# A minibinder on the helices and loops of UpxZ

The binder covers a surface of helices and loops, with exposed methionine, leucine and valine side chains bordered by acidic residues. This surface belongs to a UpxZ family transcription anti-terminator antagonist from Bacteroides thetaiotaomicron. Every structure here is modelled, and every binding outcome is predicted from those models rather than measured.

Target sequence: MMGILLQKKIADLYSLANRLLHIGDNEGYVYADDLSALQQSIHKQINDLYSQRGETPEQDATLCLAILQGYNVSMYANPEDEDRKRSVLQRSLTLLDALPPSLLKQQLSAVCHGMQELCETN

Starting binder, with two helices and 63 residues: MTVKEYLEEQLAENIKLYKRELRILENAYKRGNRDYPFIKHHFESAENALRRVIKIEKILAKR

Each mutant is made from and compared with the parent sequence, the best design up to that point. Mutations are always in the binder, and residues of UpxZ are marked "target".

## The target's Met75 loop and Leu118 helix

Q: Leu17 rests on target Met75, and Ser45 hydrogen-bonds to target Tyr76. What affinity change is expected from Leu17 to Phe with Ser45 to Glu?

A: A large predicted increase, and this mutant becomes the parent sequence. Phe17 stays on target Met75, which Glu45 only grazes. Positions 41 and 45 leave target Tyr76, while Tyr6 settles against target Asn72. A flat ring may suit the methionine better than branched leucine does, but neither mutation is tested alone.

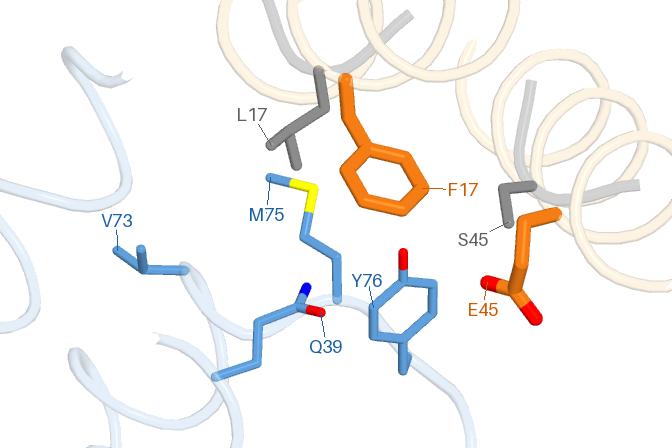
Leu17 to Phe and Ser45 to Glu, with old side chains gray, new ones orange, and target residues, including Met75 and Tyr76, blue. Each close-up shows one of several predicted models, with close polar atoms joined by dashes; the description keeps to bonds found in a majority of the models.

Q: Ile24 touches target Ala32. Lys55 lies along target Leu118 and Thr121, hydrogen-bonding to their backbone. Does Ile24 to Val with Lys55 to Asn give tighter or looser predicted binding?

A: Looser, so the parent sequence stays. Val24 touches target Val30 and Ala32, but Asn55 has only a hydrogen bond to target Thr121. Asparagine is probably too short to supply lysine's combination of packing and reach.

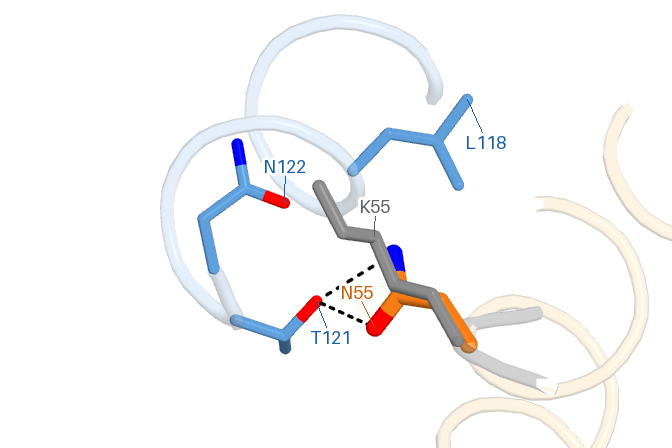
Lys55 to Asn beside target Leu118, Thr121 and Asn122.

Q: Tyr6 hydrogen-bonds to target Asn72 and covers target Val111, Gly114 and Met115. Leu7 meets target Leu118, and Glu21 brushes target Leu35. Do Tyr6 to Val, Leu7 to Tyr and Glu21 to Trp leave predicted binding unchanged?

A: No, it falls sharply, and the binder cannot be placed reliably. Valine lacks tyrosine's ring and hydroxyl, a plausible cause, though the new aromatics may also fit poorly.

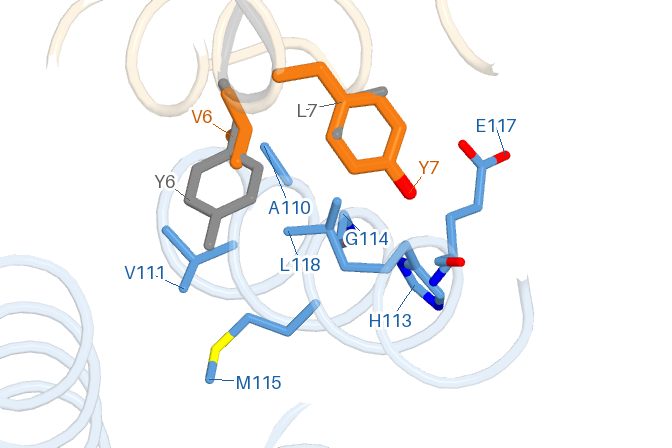
Tyr6 to Val and Leu7 to Tyr, laid onto the parent's pose near target Val111, Gly114 and Leu118.

Q: Phe17 sits on target Met75, while His41 has no steady partner. What affinity change is expected from Phe17 to Leu with His41 to Phe?

A: A large predicted decrease. Leu17 still meets target Met75 and Phe41 reaches target Tyr76, but Asn14 leaves target Met75 and Ile24 leaves target Ala32. The pair may shift how the first helix sits.

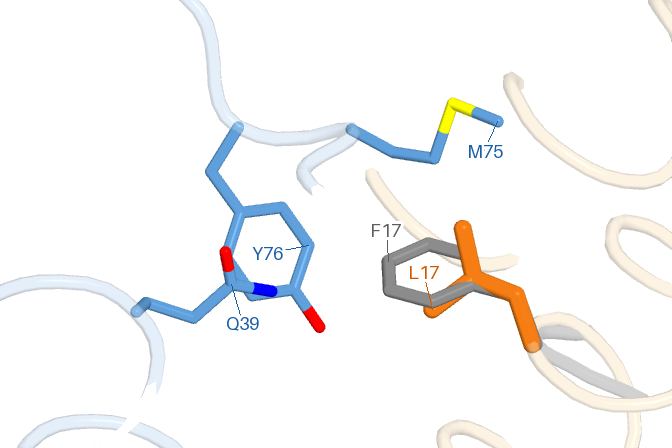
Phe17 to Leu near target Gln39, Met75 and Tyr76.

## Around target Asn72 and Gly28

Q: Tyr6 bonds to target Asn72, while Glu21 and Arg52 graze target Leu35 and Met75, respectively. Is the mutant with Tyr6 to Phe, Glu21 to His and Arg52 to Ala predicted to be a tighter or looser binder?

A: Far looser, with no dependable model of the complex. Phenylalanine keeps the ring but lacks the hydroxyl, so the hydrogen bond may matter, although the other mutations could contribute.

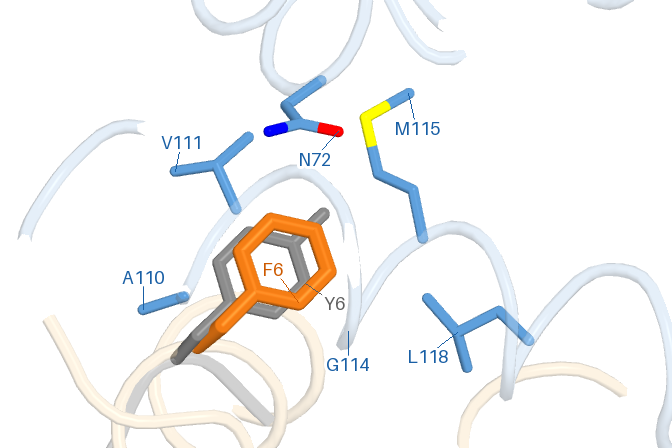
Tyr6 to Phe, laid onto the parent's pose near target Asn72 and Met115.

Q: Arg23 hydrogen-bonds to the target backbone at Gly28, as Lys55 does at target Leu118 and Thr121. Do Arg23 to Lys and Lys55 to Leu leave predicted binding unchanged?

A: No, it drops steeply, and the binder's position becomes uncertain. Leucine's side chain cannot donate hydrogen bonds, making position 55 a likely contributor.

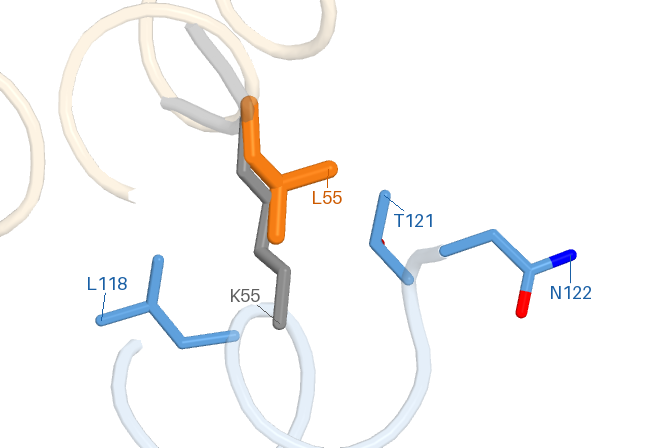
Lys55 to Leu, laid onto the parent's pose near target Leu118 and Thr121.

Q: Tyr6 spans target Asn72 and Met115, His41 makes no lasting contact, and Arg52 skims target Met75. What affinity change is expected from Tyr6 to His, His41 to Ser and Arg52 to Trp?

A: A large predicted decrease, without a trustworthy placement. Histidine is shorter and more polar than tyrosine and may cover this nonpolar patch poorly, but its effect is not isolated.

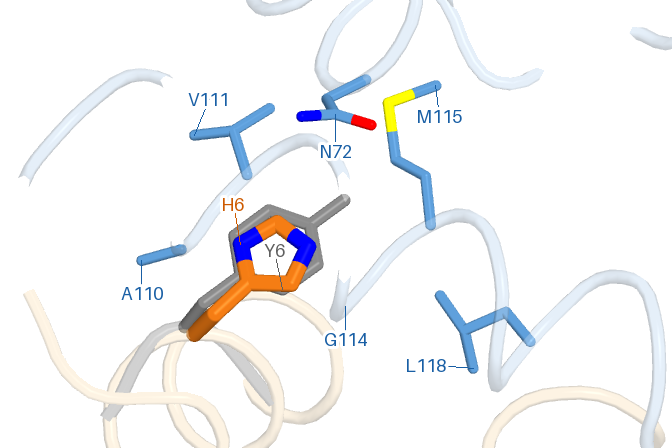
Tyr6 to His, laid onto the parent's pose near target Asn72 and Val111.

Q: Arg23 bonds to target Gly28, and Lys58 lightly touches target Asn122. Does Arg23 to His with Lys58 to Arg tighten or loosen predicted binding?

A: It loosens it greatly, and no clear binding arrangement emerges. The parent's contacts do not explain so large a loss.

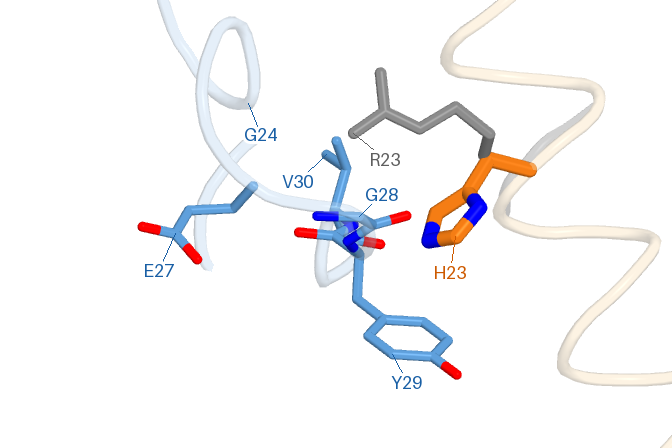
Arg23 to His, laid onto the parent's pose near target Glu27, Gly28 and Tyr29.

Q: Tyr6 hydrogen-bonds to target Asn72, and Arg63 forms a salt bridge with target Glu117. Do Tyr6 to Phe and Arg63 to Ile leave predicted binding unchanged?

A: No, it falls far, and the complex cannot be modelled with confidence. Each mutation removes a polar group that engaged the target, so either could be responsible.

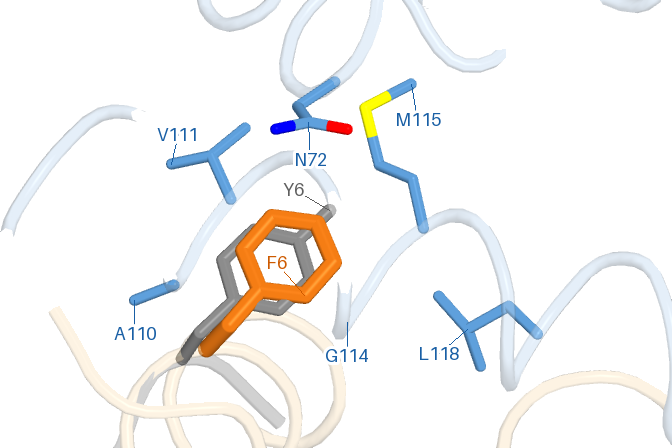
Tyr6 to Phe, laid onto the parent's pose near target Asn72 and Gly114.

## The flanks of the site

Q: Met1 touches target Ala110, Lys16 pairs with target Asp25, and Arg20 lies against target Ile23 and Val30. What affinity change is expected from Met1 to Trp, Lys16 to Ile and Arg20 to Tyr?

A: A large predicted decrease, with no reliable pose. In the parent, Lys16 and Arg20 also hydrogen-bond to the target backbone at Leu21 and Leu20, so losing their charged tips probably contributes.

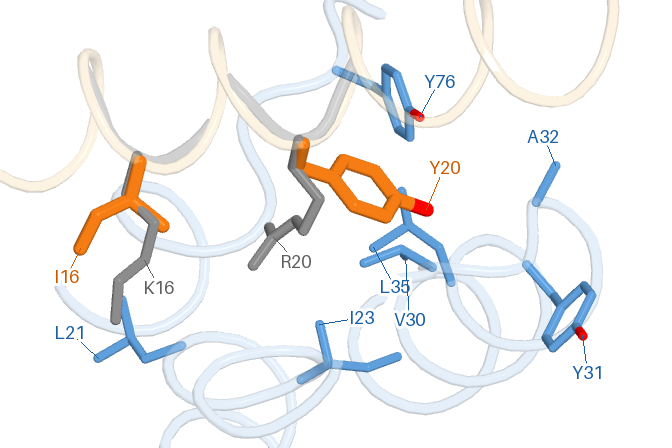
Arg20 to Tyr and Lys16 to Ile, laid onto the parent's pose near target Leu21, Ile23 and Val30.

Q: Thr2 brushes target Ala110, and Lys55 engages target Leu118 and Thr121. Is the mutant with Thr2 to Val and Lys55 to Phe predicted to be a tighter or looser binder?

A: Far looser, and its placement is unresolved. As with leucine, nonpolar bulk at position 55 seems a poor substitute for lysine's hydrogen bonds.

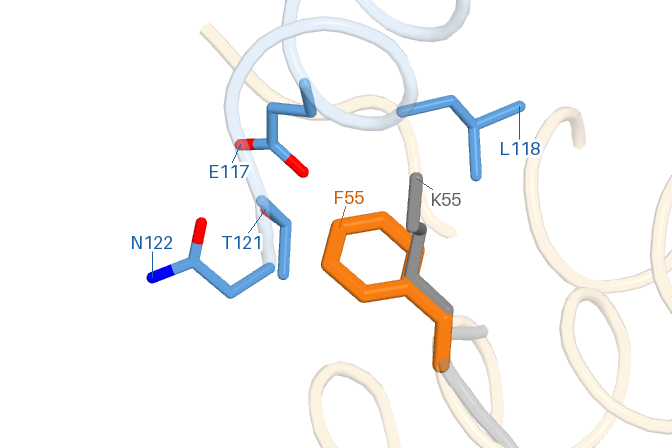
Lys55 to Phe, laid onto the parent's pose near target Leu118 and Thr121.

Q: Val3 skims the target helix around His113, Ile24 meets target Ala32, and Ile59 rests on target Glu117, Leu118 and Thr121. Do Val3 to Ser, Ile24 to Val and Ile59 to Tyr leave predicted binding unchanged?

A: No, it drops sharply, leaving no convincing model of the interface. Tyrosine may be too bulky at position 59, though the other mutations could share the blame.

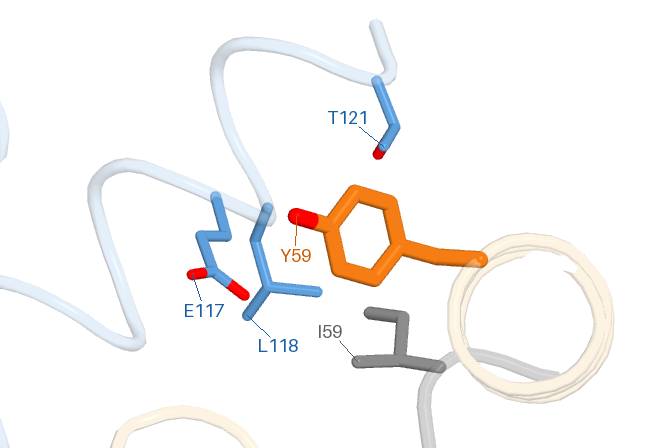
Ile59 to Tyr beside target Glu117, Leu118 and Thr121.

Q: Arg23 bonds to target Gly28, and Arg52 grazes target Met75. What affinity change is expected from Arg23 to Glu with Arg52 to Tyr?

A: A large predicted decrease, and the binder finds no definite position. Glu23 might be repelled by nearby target Glu27, or Tyr52 might crowd the interface.

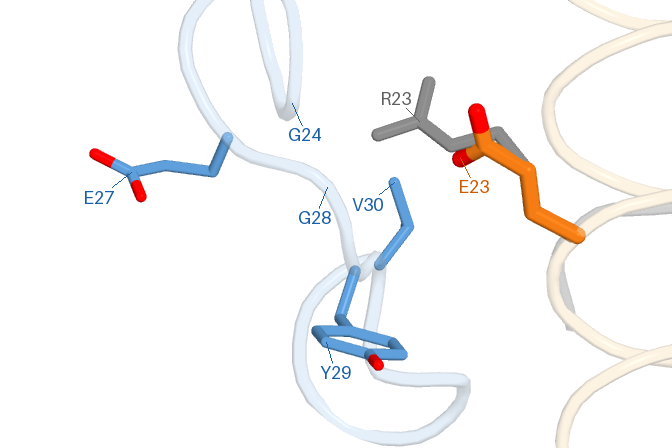
Arg23 to Glu, laid onto the parent's pose near target Glu27 and Gly28.

## The central loop and its surroundings

Q: Arg23 reaches the backbone of target Gly28, while Asn48 has no steady partner. Does Arg23 to Leu with Asn48 to Ile give tighter or looser predicted binding?

A: Tighter, and this mutant becomes the parent sequence. Leu23 only brushes target Gly28 and Tyr29, but Ile48 lies against target Met75, and Phe17 gains target Leu21 and Val73. Tyr6 stops packing against target Asn72, and Asn14 leaves target Met75. The added nonpolar contact probably outweighs these losses, and the Arg23 hydrogen bond appears dispensable here.

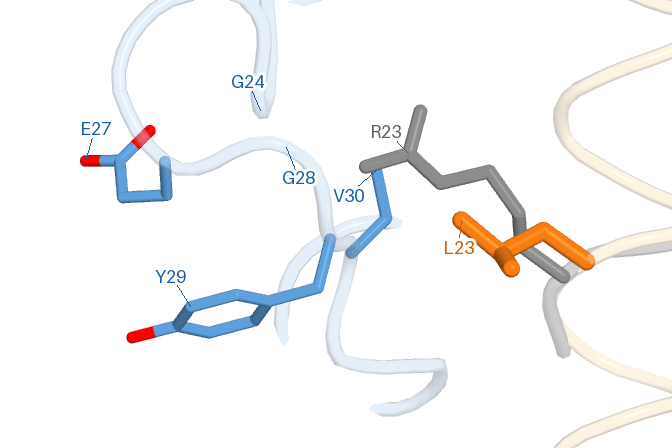
Arg23 to Leu beside target Glu27, Gly28 and Tyr29.

Q: Val3 now touches target His113, and Phe17 nestles among target Leu21, Val73 and Met75. Do Val3 to Ala and Phe17 to Leu leave predicted binding unchanged?

A: No, it falls steeply, with no dependable pose. Leucine at position 17 again accompanies a poorer prediction, perhaps because of its shape, though trimming Val3 may also count.

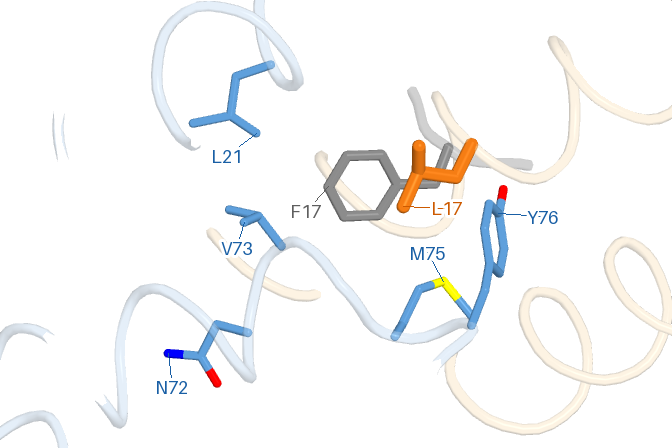
Phe17 to Leu among target Leu21, Val73 and Met75.

Q: Phe17 and Ile48 both press against target Met75. What affinity change is expected from Phe17 to Ala with Ile48 to Pro?

A: None to speak of is predicted, and the parent sequence stays. Ala17 still meets target Met75, Pro48 has no lasting contact, and Arg20 loses target Leu20 and Val30. Meanwhile Glu13 hydrogen-bonds to target Gln69, Asn14 regains target Met75, and Lys16 leans on target Leu21. Proline usually strains helices, but small alanine may let the binder reseat and compensate.

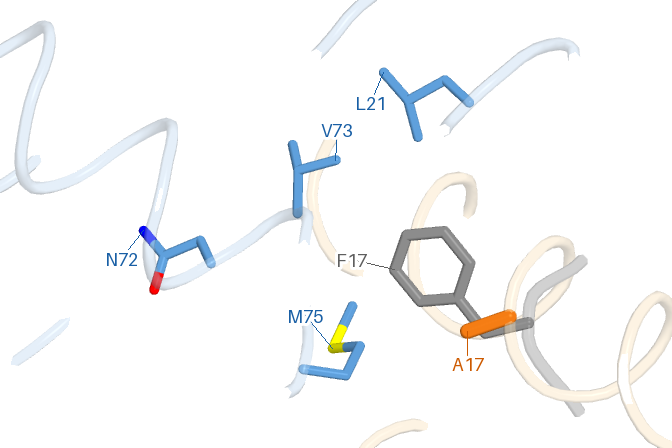
Phe17 to Ala among target Leu21, Val73 and Met75.

Q: Val3 touches target His113, Glu45 grazes target Gln39, Ser74 and Met75, and Ile59 rests on target Glu117, Leu118 and Thr121. Do Val3 to Thr, Glu45 to Ser and Ile59 to Val tighten or loosen predicted binding?

A: They tighten it, and all three carry forward. Thr3 and Val59 keep the same partners, and Ser45 settles onto target Met75. Arg52 now meets that methionine and bonds to the backbone of target Asn72, while Met1 leaves target Ala110. Smaller side chains may let the second helix approach more closely.

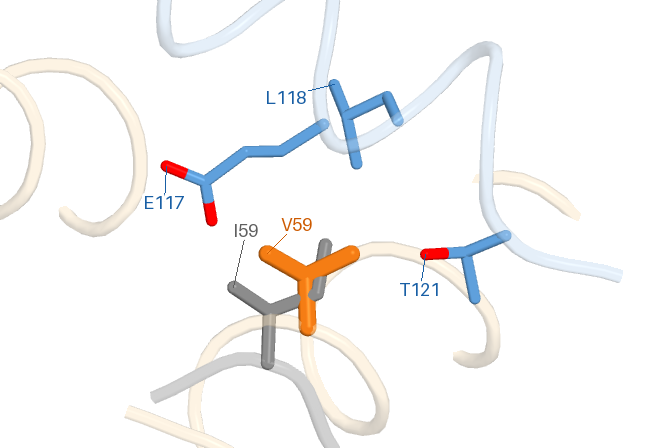
Ile59 to Val beside target Glu117, Leu118 and Thr121.

Q: Tyr6 bonds to target Asn72 and covers target Ala110, Val111, Gly114 and Met115, while Ile24 meets target Ala32. Do Tyr6 to Asp and Ile24 to Met leave predicted binding unchanged?

A: No, it drops greatly, and the binder cannot be positioned with confidence. A short, charged aspartate probably suits this nonpolar patch badly, although Met24 may contribute.

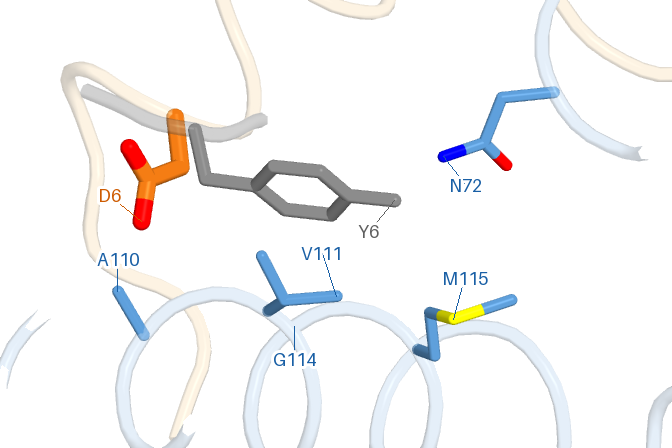
Tyr6 to Asp, laid onto the parent's pose near target Asn72, Val111 and Met115.

## The whole interface

The best design carries Val3 to Thr, Leu17 to Phe, Arg23 to Leu, Asn48 to Ile and Ile59 to Val, with position 45 back at serine. It is predicted to bind far better than the start, through a confidently modelled interface.

Final sequence: MTTKEYLEEQLAENIKFYKRELLILENAYKRGNRDYPFIKHHFESAEIALRRVIKIEKVLAKR

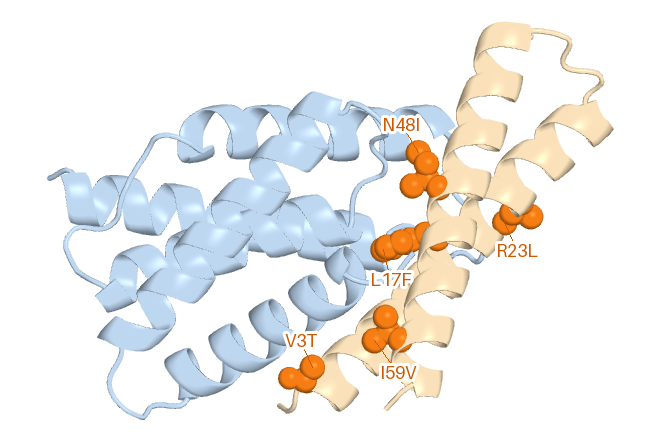
The whole final complex, with the target pale blue, the binder pale orange, and side chains that differ from the start as orange spheres.

Because every mutant combines mutations, preferences at single positions remain inferences. Around target Met75, the predictions favor nonpolar cover from Phe17 and Ile48, alongside a small Ser45 and an Arg52 that reaches the target backbone. Size alone does not explain position 17: leucine mutants fare poorly, while the alanine mutant holds level.

Along the target helix bearing Gly114 and Leu118, they favor Tyr6, whose ring covers the helix while its hydroxyl reaches target Asn72, and aliphatic side chains at positions 7, 56 and 59. On the flanks they favor long, positive side chains: Lys16 and Arg63 for target Asp25 and Glu117, and Arg20 and Lys55 for the target backbone.

The predictions argue against replacing Tyr6, even with phenylalanine, and against stripping those flanking charges. Bulky aromatics at positions 52 and 59, and an acid at position 23, also appear best avoided.